A binder for this site on a glycosyltransferase family 2 protein from Alistipes faces a mixed chemical problem. Hydrophobic side chains on the target's helices lie beside acidic and polar groups, and covering the former risks cutting the latter off from water. All binding effects and structures described here are inferred by computation, not observed in experiments.

Target sequence: MNNPKVTIIIPVYKTEKYLAASVRSAIDQTYGNLEIILVDDGSPDGSPGICDDFAKKYAHVSVIHKPNGGLSSARNAGIQAATGFYTLFLDSDDRLVPNTVELMVAEALSTGADCVIPNSYFKVYEDKEQRHLSRHFESRYFEEDPILFALNIIIQQGRARRATAVLYKSSIIRDNGIEFPDKTISEDFFFNLDYMLRAEKLAMLPPPHLALPETQRQHILLLFRGFLFDHHPYG

Starting binder, 85 residues: MLTKYEKMEEFIRRVMYVVGEPALGVKVTDEDIKELTDFALDPGSTEESFNELLNELYGKNEIHRSALKNIAKHVLLYREYLEAQ

A model of the two together, with the target as the first chain:
Amino acid sequence: MNNPKVTIIIPVYKTEKYLAASVRSAIDQTYGNLEIILVDDGSPDGSPGICDDFAKKYAHVSVIHKPNGGLSSARNAGIQAATGFYTLFLDSDDRLVPNTVELMVAEALSTGADCVIPNSYFKVYEDKEQRHLSRHFESRYFEEDPILFALNIIIQQGRARRATAVLYKSSIIRDNGIEFPDKTISEDFFFNLDYMLRAEKLAMLPPPHLALPETQRQHILLLFRGFLFDHHPYG
Amino acid sequence: MLTKYEKMEEFIRRVMYVVGEPALGVKVTDEDIKELTDFALDPGSTEESFNELLNELYGKNEIHRSALKNIAKHVLLYREYLEAQ
Repeated sequence: MNNPKVTIIIPVYKTEKYLAASVRSAIDQTYGNLEIILVDDGSPDGSPGICDDFAKKYAHVSVIHKPNGGLSSARNAGIQAATGFYTLFLDSDDRLVPNTVELMVAEALSTGADCVIPNSYFKVYEDKEQRHLSRHFESRYFEEDPILFALNIIIQQGRARRATAVLYKSSIIRDNGIEFPDKTISEDFFFNLDYMLRAEKLAMLPPPHLALPETQRQHILLLFRGFLFDHHPYG
Repeated sequence: MLTKYEKMEEFIRRVMYVVGEPALGVKVTDEDIKELTDFALDPGSTEESFNELLNELYGKNEIHRSALKNIAKHVLLYREYLEAQ
């Protein structure tokens, strides 16, 4: 498989100020085989109209309008509609770096990974940029238990890693009925934990080798591969 | 080398530290972790009975009960994984 389809799911609620930039970052990916699903979770602002405008303009963009049910319900509706070989979640107030999907797919194909994890992202504060690096673990658990190793990866600084900008293999999500739990806290953690209990191989995306001009709106940056690549989790 | 007991103990510890303390505001003691681990590895325990134990220890409201139910689900899935090794 040399050009797998990737579904980008964008849940939308009350983000009219950021939504167009978020969707644009998905459309403008260097990777071409994309399906973009906007899930309007009953937004009361201008967001639904923005979703409709994108879906009319771009044939690979579709919209699901649904009653408000929360972030999990919107993501789960996107999962049910997704047709890609891979699935990636993007929040409607975040943006992807232009080569994110290309690099993640390349990493997945080269390593055979079931999941590709970004190892950094930028937070943007009022047009300022602050980089956050994923913690690198020299995991003593890698050879003992790949699930315990995966926990070290999905727990970042004592908090659950977000499920956004992770490349998931869609068949693992679908065949195991994995969804974001409703009416709970820590929904991203439970989704990731459920996924990691079924995945066989994780990879972390390597860092970029060039400093890009400062990007005021960049939330996800690619950082590092090494440990997962050298220490394949295998159950 | 970690035993199955040590693996389950570490799994529960990490899950409870991520969800329990920062998200639910509960205090999780080492004694709690040992009790939960012993219970999870008892062949007679089920997802339902483990969920009942979690709610007895930590349940306060619907948000707590929902998160604890998800913890119970995943602890029992991890037990299945360990048993398949």

The binder meets the target mainly through its helices 1 and 4. Mutations always refer to the binder, and each variant is made from and compared with the baseline, the best design so far.

## Variant 1: K7R, L24R, I63M

With K7R, L24R and I63M together, predicted binding is unchanged. In helix 1, R7 keeps the lysine's salt bridge to target D145 but loses its hydrogen bond to the backbone of target E144, while R24 gives up the leucine's contact with target I185. In helix 4, M63 still meets I185 and also reaches target T184. These changes may be individually minor or may offset one another, and none is retained.

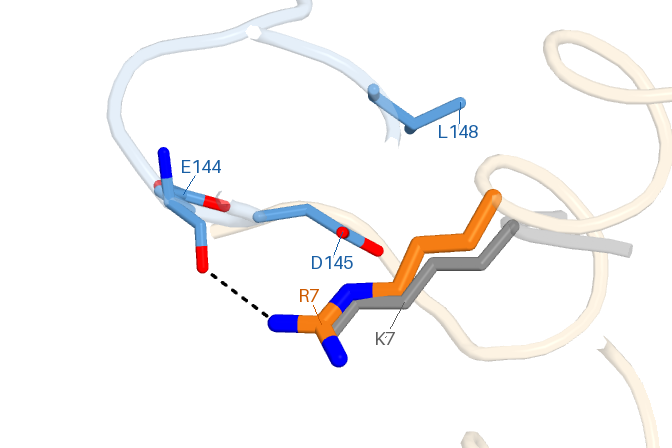
K7R beside target E144, D145 and L148, with the old side chain gray, the new one orange and target residues blue. In every panel, a dashed line is a polar contact in that particular model; a bond that most other predictions lack is treated as absent in the text.

## Variant 2: R14W

R14W leaves computed binding about where it was. The helix 1 arginine lies against target L151 and I155 and hydrogen-bonds to N152, but sits near the like charge of target R140. Tryptophan keeps only the I155 contact. Relief from repulsion may balance the lost interactions, and the baseline stands.

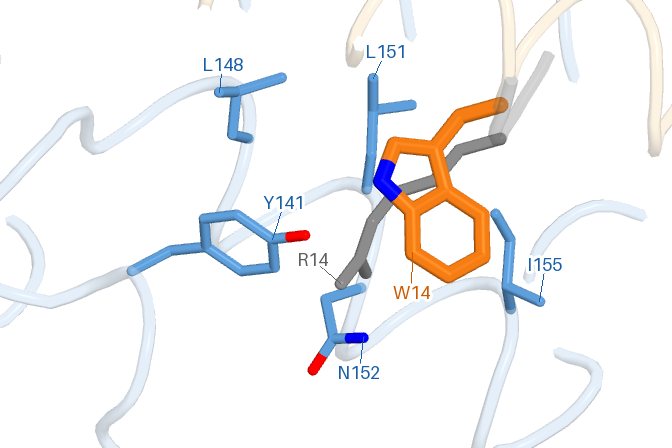
R14W with target L151, N152 and I155.

## Variant 3: F11I

F11I is predicted to destabilize the complex severely. The phenylalanine in helix 1 spans a hydrophobic cluster formed by target I147, L148, L151 and L193, whereas isoleucine reaches only L151. Since both side chains are nonpolar, size and shape probably explain the loss: a short, branched residue cannot fill the space of the ring. F11 stays.

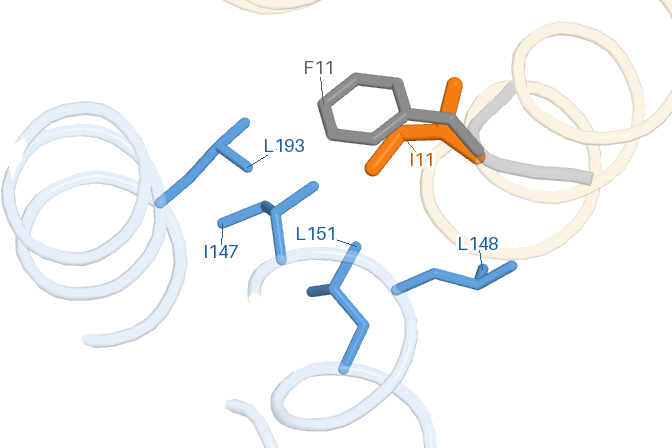
F11I with target I147, L148, L151 and L193.

## Variant 4: R14S, H74Y

The pairing of R14S and H74Y performs much like the baseline in silico. Serine retains only the contact with target L151. In helix 4, H74 lies against target F190, L193 and D194 and hydrogen-bonds to the F190 backbone. Tyrosine bonds to D194 instead and extends to target L197, but the salt bridge from binder K73 to D194 disappears. Gains and losses may cancel, and neither mutation is kept.

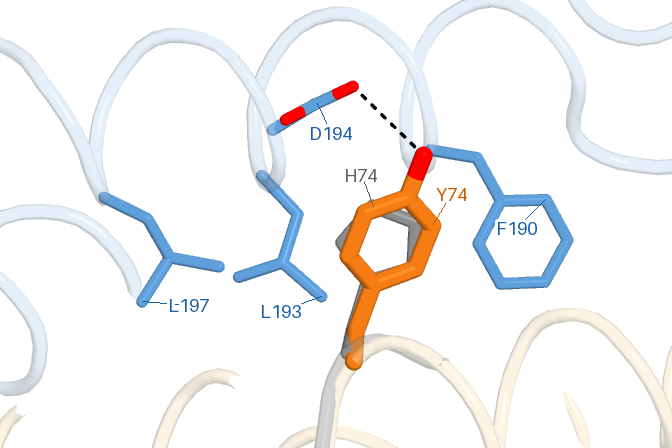
H74Y with target F190, L193, D194 and L197.

## Variant 5: L77I, L82A

L77I with L82A makes no appreciable difference to predicted binding. Isoleucine preserves the hydrophobic contact between helix 4 and target L197, and alanine replaces a leucine that only grazed target D145. Little changes at the interface, and the baseline remains.

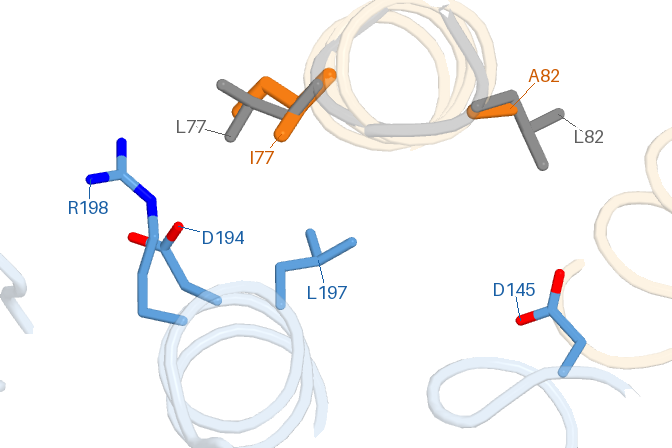
L77I and L82A with target D145, D194, L197 and R198.

## Variant 6: R14K

R14K is predicted to stabilize the complex. Lysine keeps the contacts with target L151 and I155 and the hydrogen bond to N152, without the close approach to target R140. It therefore seems to shed the repulsion while preserving interactions that tryptophan and serine partly sacrificed. This variant becomes the baseline.

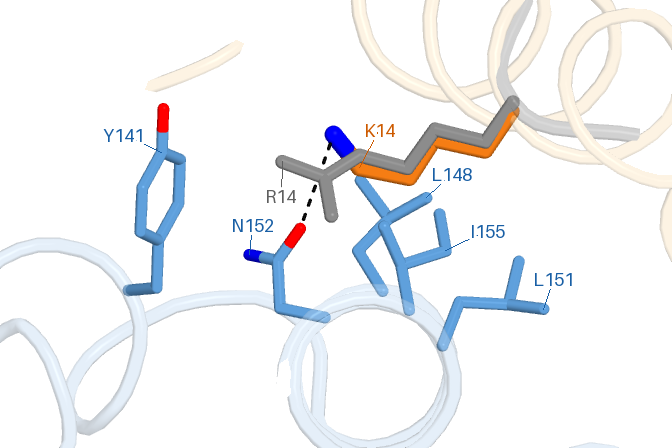
R14K with target L151, N152 and I155.

## Variant 7: K7L, Y78N

Computed binding falls sharply with K7L and Y78N. Leucine remains against target D145 and L148 but cannot form the salt bridge to D145. In helix 4, Y78 hydrogen-bonds to that same aspartate and covers target I147 and L197, while the shorter asparagine merely brushes I147. D145 thus loses polar partners as nearby hydrophobic packing weakens. Either effect could contribute, and both mutations are discarded.

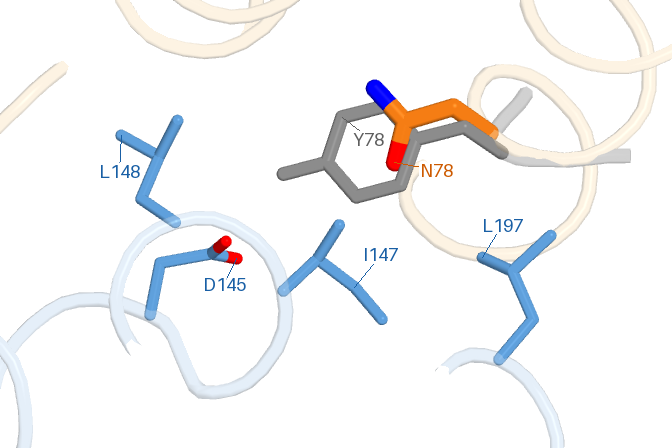
Y78N with target D145, I147, L148 and L197.

## Variant 8: I63Q, N70Q, Y81R

The combination of I63Q, N70Q and Y81R, all in helix 4, outperforms the baseline in silico. The glutamines keep their predecessors' partners, target I185 for Q63 and target P181 and F190 for Q70. R81 preserves the tyrosine's contact with target I147 and adds hydrogen bonds to target H231 and the L197 backbone. Binder S66 also gains a hydrogen bond to target T184, and binder A67 meets F190. The arginine is a plausible contributor, but its effect is not isolated. All three mutations enter the baseline.

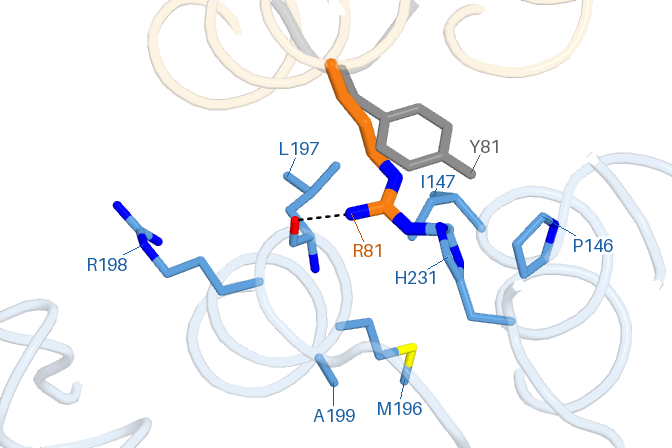
Y81R with target I147, L197 and H231.

## Variant 9: K14D, A23Y, Y78K

Predicted binding is greatly reduced by K14D, A23Y and Y78K. In the current baseline, K14 forms a salt bridge with target E143. Aspartate loses this, the hydrogen bond to N152 and the contact with L148, and brings negative charge toward an acidic loop. Y23 in helix 1 touches target I185, as alanine did. K78 pairs with target D145 and still reaches I147 and L197, though a flexible chain may cover them less well than a ring. Responsibility cannot be divided among the mutations, and none is adopted.

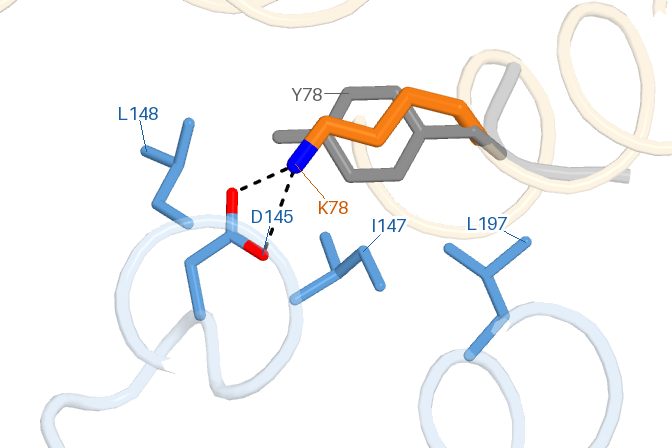
Y78K with target D145, I147, L148 and L197.

## Variant 10: I71N, K73Q, Y78F

Together, I71N, K73Q and Y78F underperform by a wide margin in silico. N71 puts a polar amide against target F190, and Q73 loses the salt bridge to target D194. F78 keeps the contacts with target I147 and L197 and adds L148, but lacks the hydroxyl that bonds to D145. Each change has a plausible chemical cost, and the baseline is kept.

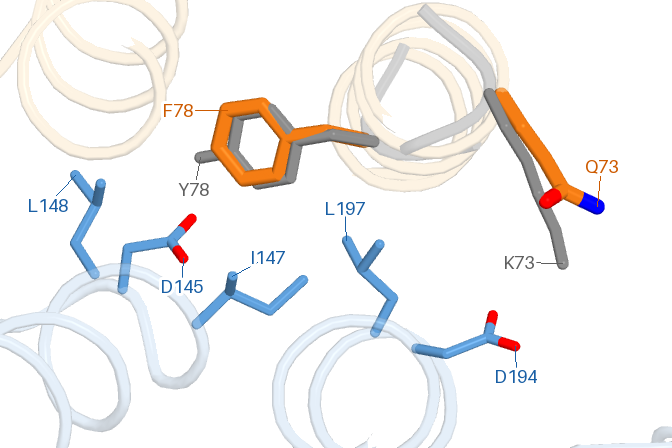
Y78F and K73Q with target D145, I147, L148, D194 and L197.

## Variant 11: I71N, K73R

Computed binding goes down when I71N is paired with K73R. Asparagine now scarcely reaches target F190, and arginine maintains the D194 salt bridge but approaches the positive charge of target R198. The loss is smaller than in variant 10, suggesting that Y78F, K73Q or both added to the cost there. Neither mutation is carried forward.

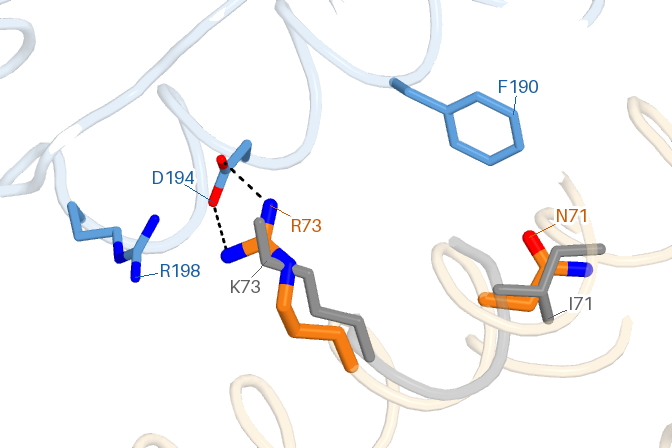
K73R and I71N with target F190, D194 and R198.

## Variant 12: A67F, Q70M

A67F with Q70M is predicted to destabilize the complex. In helix 4, phenylalanine adds target I185 to the alanine's contact with F190, and methionine keeps the glutamine's partners, target P181 and F190. Meanwhile, binder V19 loses F190 and binder Q63 loses I185. The ring may crowd its neighbours, although the methionine could also be responsible. The baseline is retained.

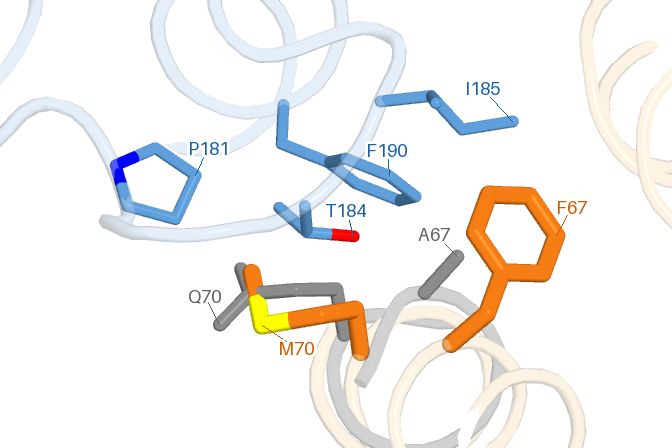
Q70M and A67F with target P181, T184, I185 and F190.

## Variant 13: A67E

Predicted binding is essentially unchanged by A67E. Glutamate leaves target F190 for the loop residues T184 and I185, hydrogen-bonding to the I185 backbone, while binder Q63 again loses its I185 contact. Position 67 apparently accepts a longer side chain that can find a polar partner, but with no net benefit, so alanine stays.

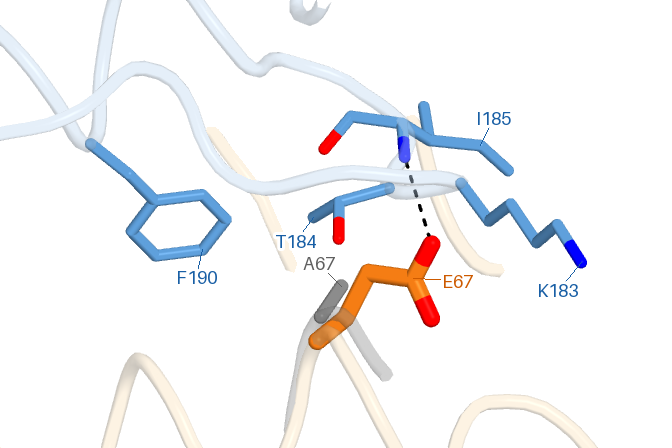
A67E with target T184, I185 and F190.

## Variant 14: V19A, I71V, R81Y

The variant carrying V19A, I71V and R81Y underperforms in silico. A19 in helix 1 still touches target F189 and F190, and V71 still touches F190, but both offer less hydrophobic surface. Restoring tyrosine at 81 removes the hydrogen bonds to target H231 and the L197 backbone. The result fits a useful role for R81, though thinner packing could equally explain it. The baseline holds.

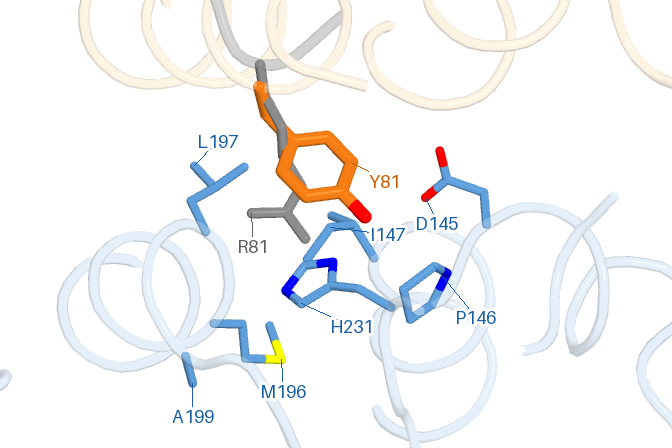
R81Y with target I147, L197 and H231.

## Variant 15: E10V

With E10V, computed binding holds level. Glutamate and valine both rest against target L148 from helix 1, which suggests that this contact does not depend on charge. E10 remains.

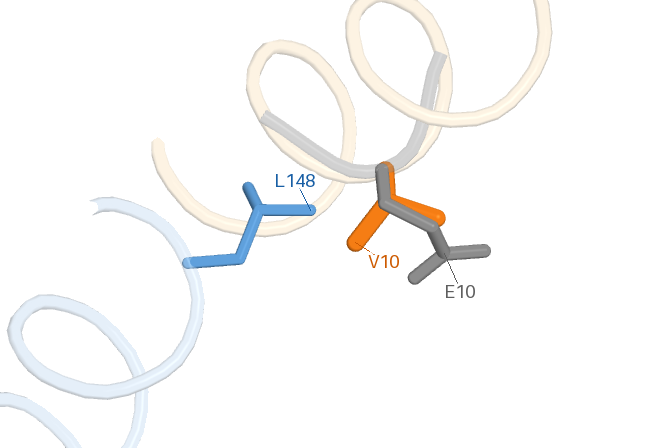
E10V with target L148.

## Variant 16: Y17F

Y17F has no clear effect on predicted binding. Either ring lies against target I155 from helix 1, so the hydroxyl appears dispensable here. The baseline keeps Y17.

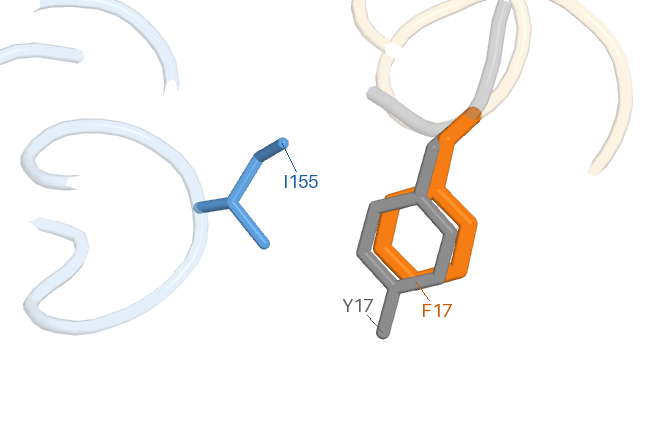
Y17F with target I155.

## Variant 17: K7S, H74L

Predicted binding is improved by K7S with H74L. Serine largely withdraws from target D145 and L148, while leucine touches the same target residues as histidine does in this baseline: F190, L193, D194 and L197. The contacts alone do not explain the gain. Leucine may suit this mostly nonpolar patch better than the polar rings of histidine or tyrosine, but it is not tested alone. Both mutations are kept.

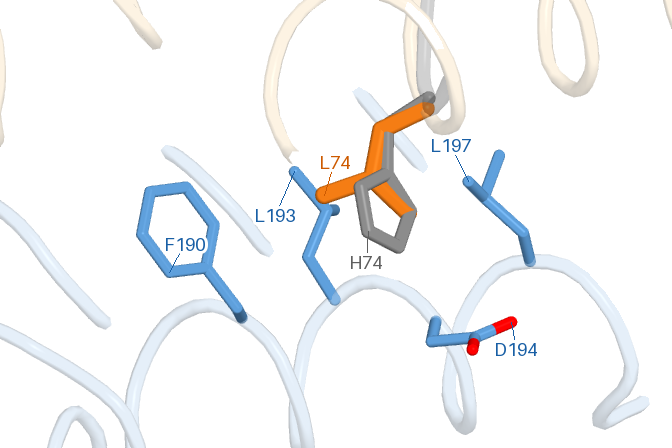
H74L with target F190, L193, D194 and L197.

## What the predictions favor

Variant 17 is the best design overall and far outperforms the starting binder in silico. It carries K7S, R14K, I63Q, N70Q, H74L and Y81R.

Final binder: MLTKYESMEEFIRKVMYVVGEPALGVKVTDEDIKELTDFALDPGSTEESFNELLNELYGKNEQHRSALKQIAKLVLLYRERLEAQ

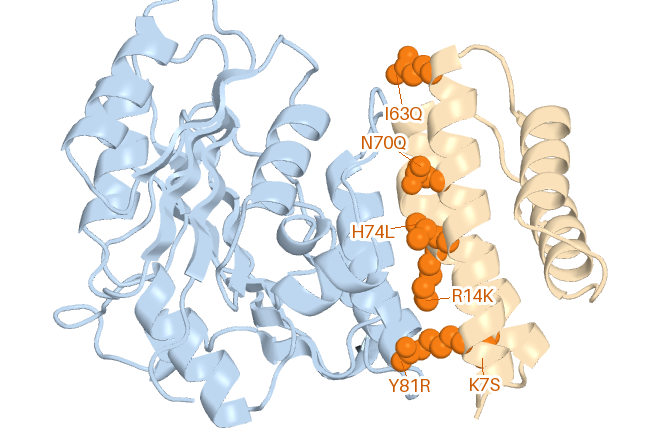
The final complex, with the target pale blue, the binder pale orange and side chains that differ from the start shown as orange spheres.

On binder helix 1, the predictions favor a large hydrophobic ring at position 11, filling the cluster around target I147, L148, L151 and L193. At 14 they favor lysine, which reaches target N152 and E143 without crowding R140. These are the preferences established by single mutations. Positions 10 and 17 accept the substitutions tried, and position 7 can do without its charge, at least alongside L74.

On helix 4, the evidence comes mostly from combined mutations. It favors tyrosine at 78, whose ring covers target I147 and L197 while its hydroxyl bonds to D145, and every variant replacing it has much weaker predicted binding. It also supports nonpolar side chains around target F190, namely I71 and L74 together with V19 from helix 1. At the margins, the preferred design has K73 paired with target D194, R81 bonded to the L197 backbone, and glutamines at 63 and 70.

The clearest change to avoid is shrinking F11. Replacing Y78, placing an acid at 14, making 71 polar, trimming 19 and 71, or adding a bulky ring at 67 also warrants caution, since each appears only in combinations predicted to bind more weakly.